# Editing an antibody Fv against a DUF4440 domain-containing protein

Target, a DUF4440 domain-containing protein from Geodermatophilaceae: MSAGHPQDTQIRALYARYLAGWNQRSGVSVSSVFADDGEMIDLDGTLRSGRLTIAADMRRIFAERSIPTFVGVVRSVRRLTENVAVLHAVAGMVPPGADALDPSLHTVHAITAVEDGGRWRIAVLQSTPARYGGRADALAALTAELEAAR

Starting Fv, with heavy (H:) and light (L:) chains each numbered sequentially: VH: QVQLQQSGPRLVRPSQTLSLTCAISGDSIDKLLVPWSWIRQSPSRGLEWLGRTLYGWTIKNDYAVSVKSRITVNPDTSRNQFTLQLNSVTPEDTALYYCARGPHDGEGDSVGNLLYWGQGTLVTVSS VL: QSALTQPASVSGSPGQSITISCTGTSSDIGGYDEVNWYQQHPDKAPKVLLYEVSKRPSGVSSRFSGSKSGNTASLTISGLQAEDQADYHCSSLADINTVVFGGGTKLTVL

Folding the sequences together gives this model.
Amino acid sequence: MSAGHPQDTQIRALYARYLAGWNQRSGVSVSSVFADDGEMIDLDGTLRSGRLTIAADMRRIFAERSIPTFVGVVRSVRRLTENVAVLHAVAGMVPPGADALDPSLHTVHAITAVEDGGRWRIAVLQSTPARYGGRADALAALTAELEAAR
Amino acid sequence: QVQLQQSGPRLVRPSQTLSLTCAISGDSIDKLLVPWSWIRQSPSRGLEWLGRTLYGWTIKNDYAVSVKSRITVNPDTSRNQFTLQLNSVTPEDTALYYCARGPHDGEGDSVGNLLYWGQGTLVTVSS
Amino acid sequence: QSALTQPASVSGSPGQSITISCTGTSSDIGGYDEVNWYQQHPDKAPKVLLYEVSKRPSGVSSRFSGSKSGNTASLTISGLQAEDQADYHCSSLADINTVVFGGGTKLTVL
Repeated sequence: MSAGHPQDTQIRALYARYLAGWNQRSGVSVSSVFADDGEMIDLDGTLRSGRLTIAADMRRIFAERSIPTFVGVVRSVRRLTENVAVLHAVAGMVPPGADALDPSLHTVHAITAVEDGGRWRIAVLQSTPARYGGRADALAALTAELEAAR
Repeated sequence: QVQLQQSGPRLVRPSQTLSLTCAISGDSIDKLLVPWSWIRQSPSRGLEWLGRTLYGWTIKNDYAVSVKSRITVNPDTSRNQFTLQLNSVTPEDTALYYCARGPHDGEGDSVGNLLYWGQGTLVTVSS
Repeated sequence: QSALTQPASVSGSPGQSITISCTGTSSDIGGYDEVNWYQQHPDKAPKVLLYEVSKRPSGVSSRFSGSKSGNTASLTISGLQAEDQADYHCSSLADINTVVFGGGTKLTVL
């Protein structure tokens, strides 16, 4: 973790705002961290292109179903160029009405962030299921780490 | 435990819509990445997978090519159930219809990913 | 017409081992390790015996084993018992989103 770099702080803040928007059930808040032409790739491979599409789709999702609460732990922030960075995180979900994470719902987030005009935005956010079949110890360790971060 | 309870009419006239319901207990229709399927069985064709509904953050449905133009599978989160609608039926659609939980989404590595079947509904299509 | 080919029937005596084949193409069995086997007794719904080619759910006897070579999957039942008399069905992914079944095999225990 590259502590103390201002760019790392801004990129971590984008991810924190993404999760907060999700946990507040706010499509505007979720979409606000994306670039105008930013893209979101969901757990099921659904591609959402453009901030306006992300906002509309998130509004529909939040209106139509009970949504779990996310917790995330940033694993790394790596600068590719002075204007492009990648953030990796692991995330867990607490199902509606539950009091603990569901280990079958653990997720990896990868974020490509870009800076334009002094402002960082998410260019691409991808969610990937974190499959741990047959690796019970690794799954339990990840679950404990995510629970501690709640 | 996961249990699937089917309901619907047993006799449907040709050209009408076949409509069946599968009620779920012990699991949720909108659990992420769990597929819910319709399968039918006849003496001439054996078991035939018809289609499925699956929740990501939105609904994703997949249908067998043979019925794709006539089939709809609809989840209902308020009743925790999913339905089959098969339009424009003919006597060739006479079969024992099953609902089932998820045969092929890559979830065979965790507890609860095993296929659960409803009790079956024999539907006859005739005049 | 089934997408996967199984023998229509097989028979064996108690204590013997038998094998049921399930043959497809490179687009299904040959392309994925998502082959399942189901046992079906008369007037009952099918029940999963094996998934992901060879994995057994809890409660399924180790007498049931599975394998795959090329485009053919196999179910082997060792130590055949009278209660094994049933229909046996295989399935596979046909692409990442769809499933196909075999025509079924009737096992008779003599």

All structures and binding outcomes here are computed predictions, untested by experiment.

## Candidate 1: H:p.Asp30Ser and H:p.Gly56Ile

With H:p.Asp30Ser in CDR-H1 and H:p.Gly56Ile in CDR-H2, the Fv is predicted to bind far worse than the start. Originally, H:Gly56 makes a backbone hydrogen bond to target Arg65, while H:Asp30 has no stable contact. The edited Fv cannot be placed reliably, so contacts do not explain the loss. The start remains the best design so far.

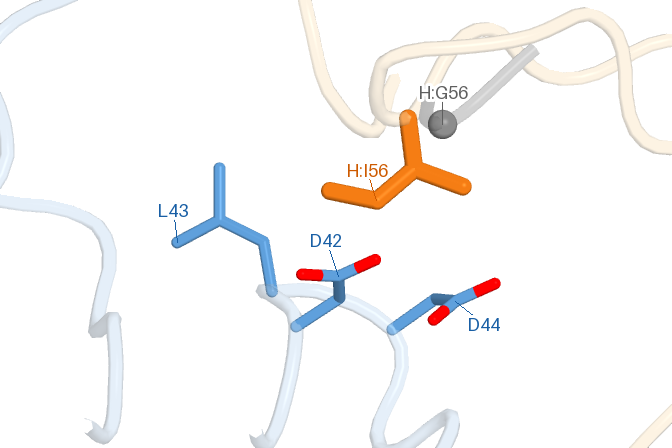
H:p.Gly56Ile near target Asp42, Leu43 and Asp44, with the old residue gray, the new one orange and target residues blue. Throughout, dashed lines are the polar contacts of just the one model drawn; the text follows the consensus of the predictions, so the two can differ.

## Candidate 2: H:p.Thr58Asp and H:p.Asp105Pro

Combining H:p.Thr58Asp in CDR-H2 with H:p.Asp105Pro in CDR-H3 is computed to be favorable. H:Asp58 keeps threonine's contact with target Ile61, and its negative charge adds salt bridges to target Arg48 and Arg60. H:Pro105 rests against target Arg131, where aspartate had no lasting contact, although H:Trp57 loses target Leu43. Either edit could supply the gain, and both are carried forward.

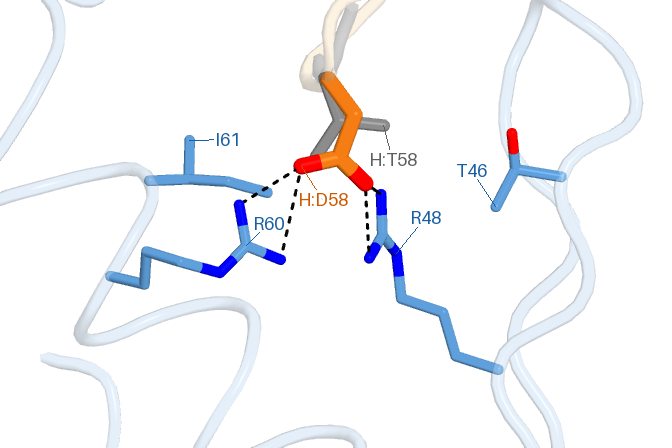
H:p.Thr58Asp with target Arg48, Arg60 and Ile61.

## Candidate 3: H:p.Ile59Thr

The single CDR-H2 edit H:p.Ile59Thr is predicted to be strongly deleterious. H:Ile59 has no consistent target contact, and the threonine variant gives no trustworthy model of the complex. Isoleucine might support the loop's shape in this sequence, but the contacts offer no explanation. The edit is not kept.

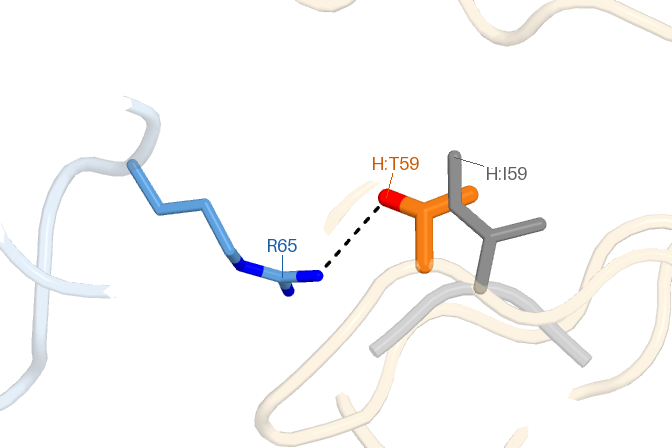
H:p.Ile59Thr beside target Arg65.

## Candidate 4: H:p.Asp58Leu

H:p.Asp58Leu is expected to give a stronger binder than candidate 2. Leucine gives up the salt bridges to target Arg48 and Arg60 and lies against target Arg60 and Ile61. Because arginine has a hydrocarbon stem beneath its charged tip, this patch plausibly suits a nonpolar side chain.

Elsewhere, H:Lys60 gains a salt bridge to target Asp44, H:Trp57 replaces H:Tyr55 against target Arg65, and H:Asp109 loses target Arg131. This becomes the best design so far.

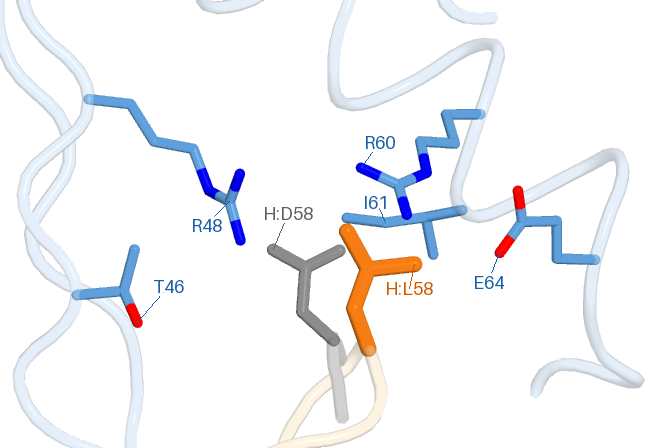
H:p.Asp58Leu among target Arg48, Arg60, Ile61 and Glu64.

## Candidate 5: H:p.Leu32Ile and H:p.Leu33Phe

After the CDR-H1 edits H:p.Leu32Ile and H:p.Leu33Phe, predicted binding is much weaker. H:Leu32 touches target Met93 and Leu105, whereas isoleucine reaches only Leu105. H:Phe33 retains leucine's contacts with target Leu43 and Asp44 but loses Pro129. Both replacements are hydrophobic, which suggests that shape matters on this surface too. Neither is retained.

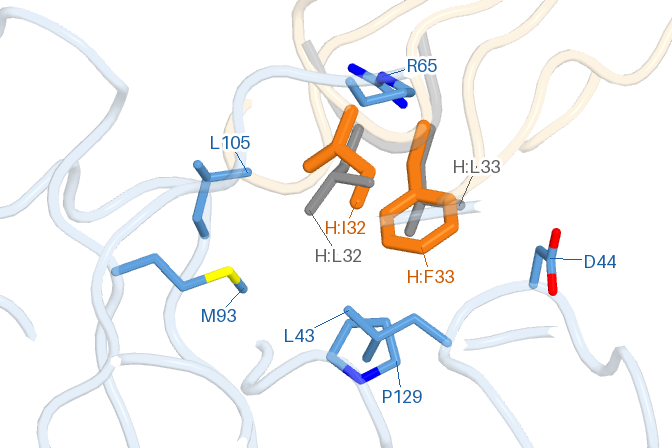
H:p.Leu32Ile and H:p.Leu33Phe with target Leu43, Asp44, Met93, Leu105 and Pro129.

## Candidate 6: H:p.Trp57Tyr and H:p.Pro105Tyr

The pair H:p.Trp57Tyr and H:p.Pro105Tyr is computed to be highly unfavorable. In CDR-H2, H:Trp57 occupies a largely hydrophobic target pocket. Tyrosine still meets target Trp22, Asp42 and Ile61 and adds Leu43, but no longer reaches Ile67, Pro68, Phe70 or Met93.

H:Tyr105 leans on target Pro129 and Arg131, which proline only grazes, while H:Lys60 loses its salt bridge. An underfilled pocket is the likeliest cause, though the edits are not separated. Candidate 4 stands.

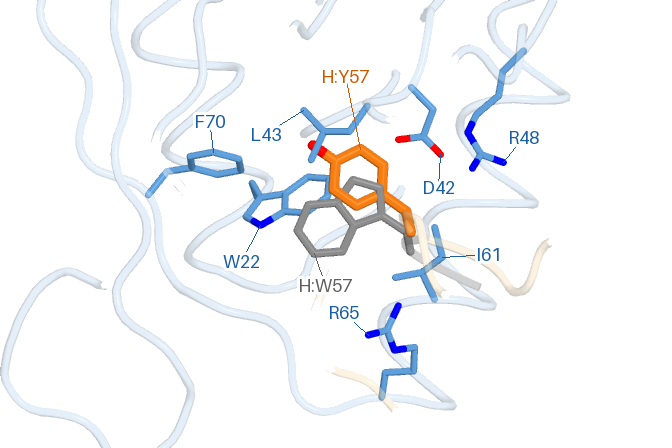
H:p.Trp57Tyr amid target Trp22, Asp42, Leu43, Ile61 and Phe70.

## Candidate 7: H:p.Leu32Tyr and H:p.Gly56Ala

An Fv carrying H:p.Leu32Tyr and H:p.Gly56Ala is expected to be a much weaker binder. Beforehand, H:Leu32 sits against target Met93 and Leu105, and the H:Gly56 backbone bonds to target Arg65. Afterward, no dependable binding arrangement emerges. Tyrosine may fit the leucine site poorly, but alanine's share is unknown, and both are dropped.

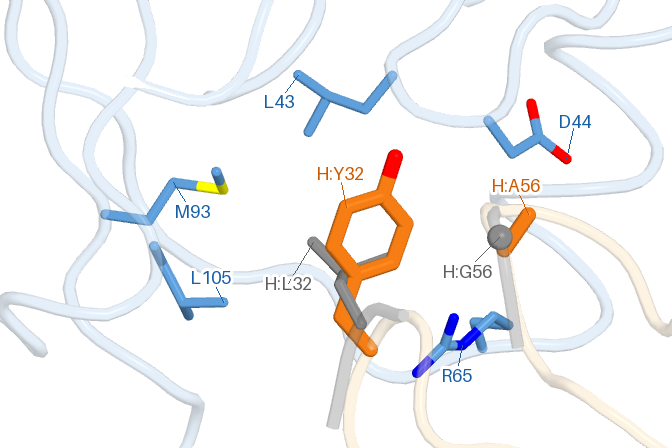
H:p.Leu32Tyr and H:p.Gly56Ala near target Asp44, Arg65, Met93 and Leu105.

## Candidate 8: H:p.Leu58Thr and H:p.His104Thr

With H:p.Leu58Thr and the CDR-H3 edit H:p.His104Thr, the design is predicted to bind worse. The shorter H:Thr58 keeps target Ile61 but misses Arg60, and H:Thr104 only brushes target Ser104, where histidine packed. H:Lys31 also loses its hydrogen bond to that serine, and H:Lys60 its salt bridge. Looser packing at either site could be responsible, and the pair is set aside.

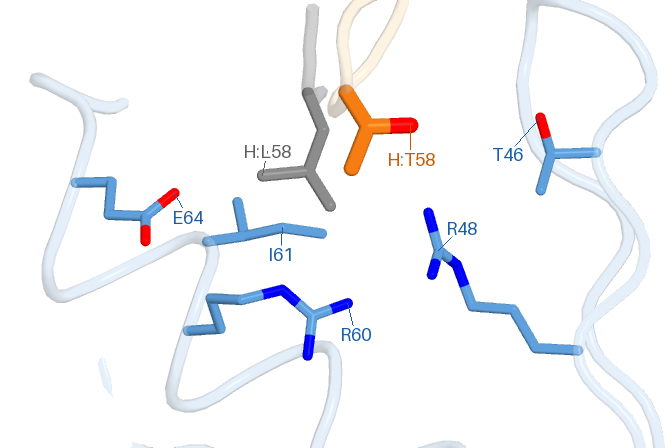
H:p.Leu58Thr beside target Arg48, Arg60 and Ile61.

## Candidate 9: H:p.Leu32Asp

On its own, H:p.Leu32Asp is predicted to be severely deleterious. The complex is too uncertain for new contacts to be assigned, but leucine's partners, target Met93 and Leu105, are nonpolar. A carboxylate there would probably shed water without finding a compensating charge. Leucine stays.

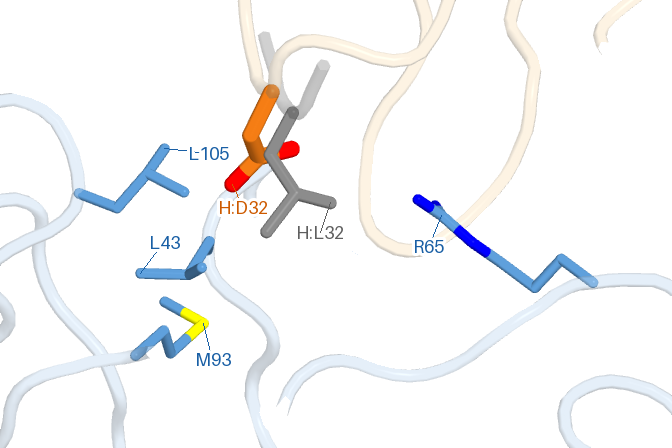
H:p.Leu32Asp laid onto the earlier design's pose, with target Leu43, Arg65, Met93 and Leu105.

## Candidate 10: H:p.His104Thr and H:p.Gly106Ala

When CDR-H3 receives H:p.His104Thr and H:p.Gly106Ala, predicted binding is weaker. Threonine loses histidine's contact with target Ser104, while alanine settles against that serine, which glycine only skimmed. The H:Lys31 hydrogen bond and H:Lys60 salt bridge disappear, as in candidate 8. That casts suspicion on the shared histidine edit without isolating it. Neither edit is kept.

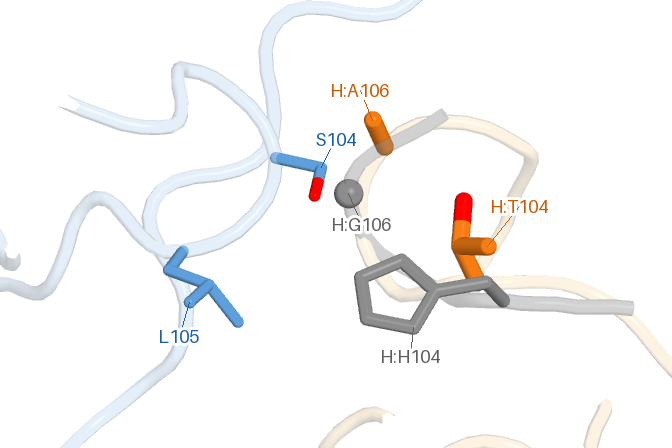
H:p.His104Thr and H:p.Gly106Ala by target Ser104 and Leu105.

## Candidate 11: H:p.Asp30Ser and H:p.Gly106Pro

Together, H:p.Asp30Ser and H:p.Gly106Pro are computed to be very unfavorable. In the best design so far, H:Asp30 makes a backbone hydrogen bond to target Arg65, and H:Gly106 lightly touches target Ser104. The variant has no reliable placement. Proline may restrict a loop that glycine leaves flexible, or the lost charge may matter. Both edits are discarded.

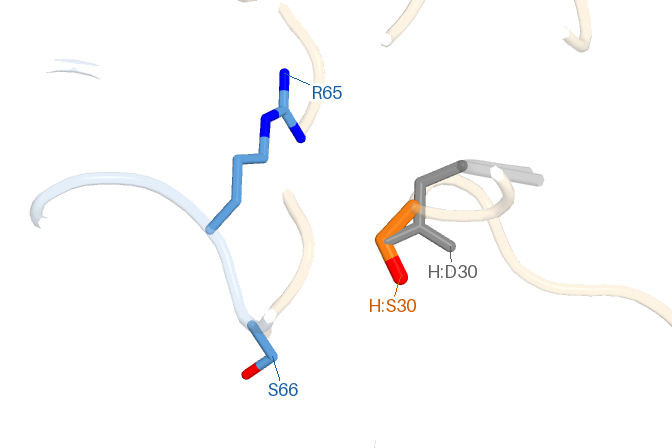
H:p.Asp30Ser near target Arg65 and Ser66.

## Candidate 12: H:p.Gly56Ser and H:p.His104Tyr

The candidate with H:p.Gly56Ser and H:p.His104Tyr is predicted to bind far worse. H:Ser56 exchanges glycine's backbone bond to target Arg65 for packing and a hydrogen bond with target Asp44. H:Tyr104 loses target Ser104 and finds no stable substitute. This again fits a preference for histidine, although serine may contribute to the loss. Candidate 4 remains the best design so far.

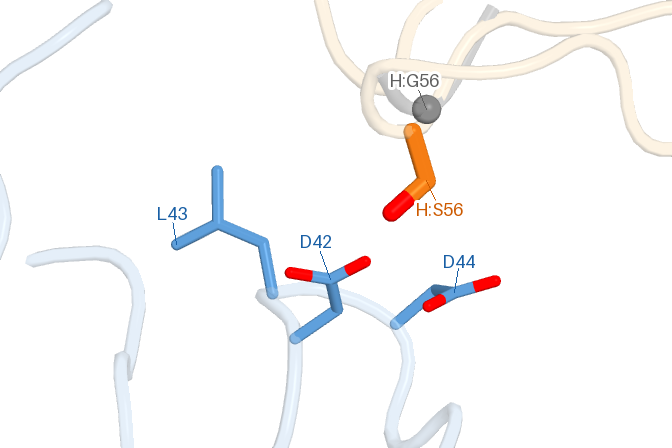
H:p.Gly56Ser with target Asp42, Leu43 and Asp44.

## Candidate 13: H:p.Gly56Val and H:p.Ile59Thr

Pairing H:p.Gly56Val with H:p.Ile59Thr is predicted to be beneficial. Valine gives up glycine's bond to target Arg65 and rests on target Asp44. Where isoleucine had no steady partner, H:Thr59 hydrogen-bonds to target Glu64 and Arg65, and also bonds to Glu64 through the backbone. H:Trp57 gains a hydrogen bond to target Asp42, and H:Ile29 takes over the backbone bond to target Arg65 from H:Asp30.

The same threonine edit fares badly in candidate 3, so its effect apparently depends on its neighbors. H:Val56, H:Leu58 or both may position the loop to use the hydroxyl. Both edits join the best design so far.

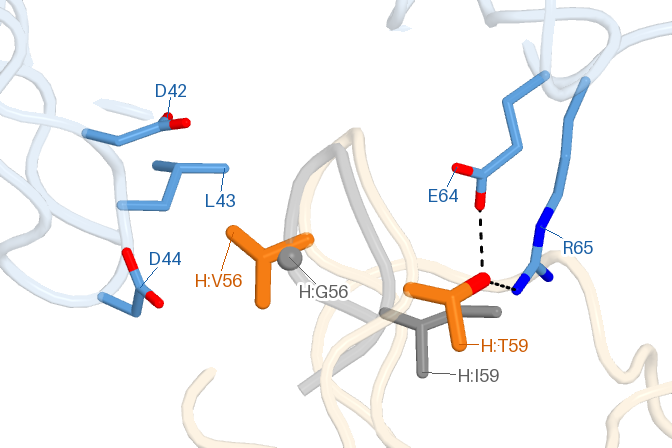
H:p.Gly56Val and H:p.Ile59Thr with target Asp42, Asp44, Glu64 and Arg65.

## Candidate 14: H:p.Val56Arg and H:p.Leu58Arg

Introducing H:p.Val56Arg and H:p.Leu58Arg is expected to yield a far weaker binder. Valine contacts target Asp44 and leucine target Arg60 and Ile61, but the arginines cannot be located with confidence. H:Arg58 might be repelled by target Arg48 and Arg60, and H:Arg56 might be too long for its site. Neither is adopted.

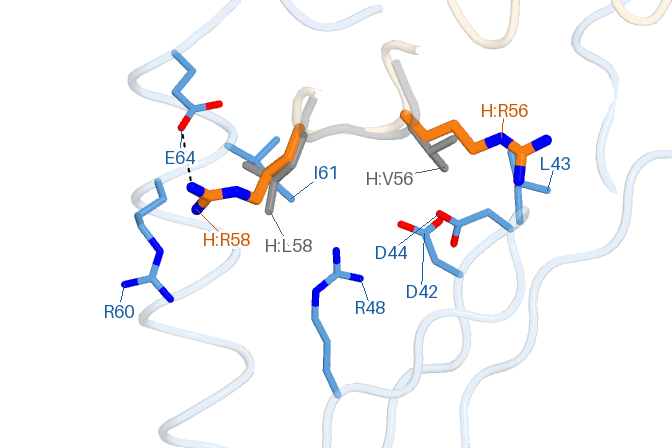
H:p.Val56Arg and H:p.Leu58Arg among target Asp44, Arg48, Arg60 and Ile61.

## Candidate 15: H:p.Lys60Ala and H:p.Pro105Asn

With H:p.Lys60Ala in CDR-H2 and H:p.Pro105Asn, predicted binding is much weaker. Alanine removes lysine's salt bridge to target Asp44 and hydrogen bond to target Thr46. Asparagine trades proline's packing against target Pro129 for hydrogen bonds to target Arg131 and the Ala130 backbone. H:Lys31 also loses its bond to target Ser104. The new bonds seemingly fail to repay these losses, and candidate 13 stands.

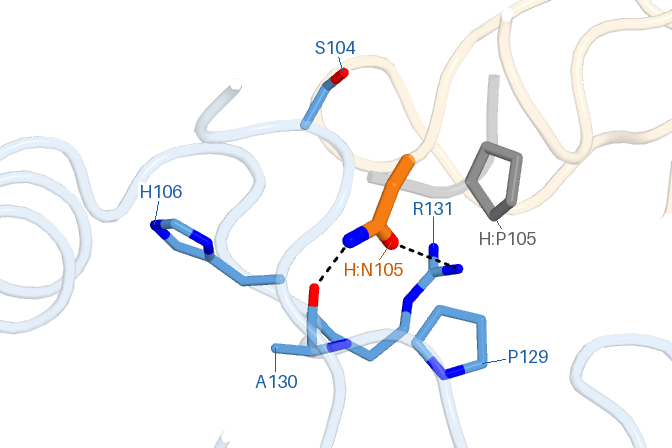
H:p.Pro105Asn beside target Pro129, Ala130 and Arg131.

## Candidate 16: H:p.Asp30Trp and H:p.Thr59Tyr

The aromatic edits H:p.Asp30Trp and H:p.Thr59Tyr are computed to be strongly unfavorable. H:Asp30 forms a salt bridge with target Arg65, whereas tryptophan makes no lasting contact. H:Tyr59 loses threonine's hydrogen bonds to target Glu64 and Arg65 and merely grazes the arginine. H:Ile29 and framework H:Thr77 lose their contacts with it too. Dismantling this polar network probably explains the result, and neither edit is kept.

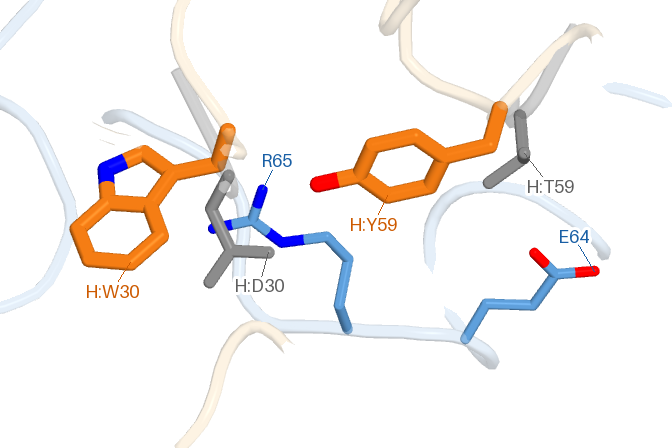
H:p.Asp30Trp and H:p.Thr59Tyr near target Glu64 and Arg65.

## The design with H:p.Gly56Val, H:p.Thr58Leu, H:p.Ile59Thr and H:p.Asp105Pro

Candidate 13 is the best overall. It is predicted to bind far better than the start, through a confidently modelled interface formed by the heavy chain.

Its sequence: VH: QVQLQQSGPRLVRPSQTLSLTCAISGDSIDKLLVPWSWIRQSPSRGLEWLGRTLYVWLTKNDYAVSVKSRITVNPDTSRNQFTLQLNSVTPEDTALYYCARGPHPGEGDSVGNLLYWGQGTLVTVSS VL: QSALTQPASVSGSPGQSITISCTGTSSDIGGYDEVNWYQQHPDKAPKVLLYEVSKRPSGVSSRFSGSKSGNTASLTISGLQAEDQADYHCSSLADINTVVFGGGTKLTVL

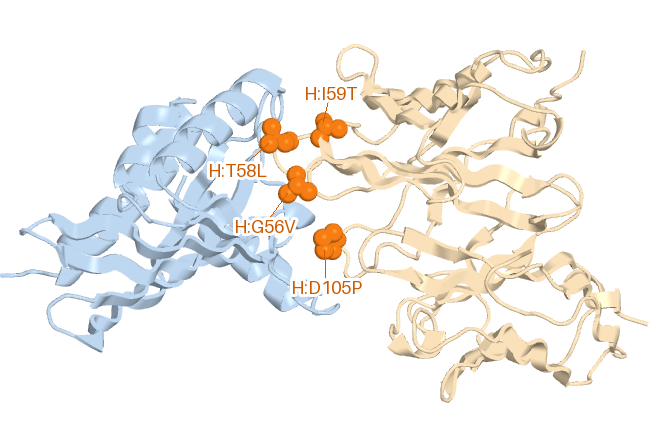
The whole final complex, with the target pale blue, the binder pale orange and side chains that differ from the start as orange spheres.

## What this target wants from a binder

The predictions favor a large aromatic anchor, H:Trp57, in the pocket lined by target Trp22, Leu43, Ile61, Ile67, Pro68, Phe70 and Met93. Around it they favor well-fitted nonpolar side chains: H:Leu32 on target Met93, H:Leu33 on target Leu43 and Pro129, and H:Leu58 on target Arg60 and Ile61, where leucine outranks even a salt-bridging aspartate.

The preferred polar partners are a positive H:Lys60 for target Asp44, a negative H:Asp30 for target Arg65, and H:Lys31 for target Asp102 and Ser104. The small, hydroxyl-bearing H:Thr59 suits target Glu64 and Arg65, but is favored here only alongside H:Val56 and H:Leu58. The rings of H:His104 and H:Pro105 cover target Ser104 and Pro129. Most of these preferences rest on paired edits or modelled contacts alone.

The predictions argue most directly against a negative charge in place of H:Leu32. More tentatively, they discourage shrinking H:Trp57, reshaping the CDR-H1 leucines, replacing H:His104 or H:Lys60, substituting arginines for H:Val56 and H:Leu58, and exchanging the polar partners of target Arg65 for bulky aromatics.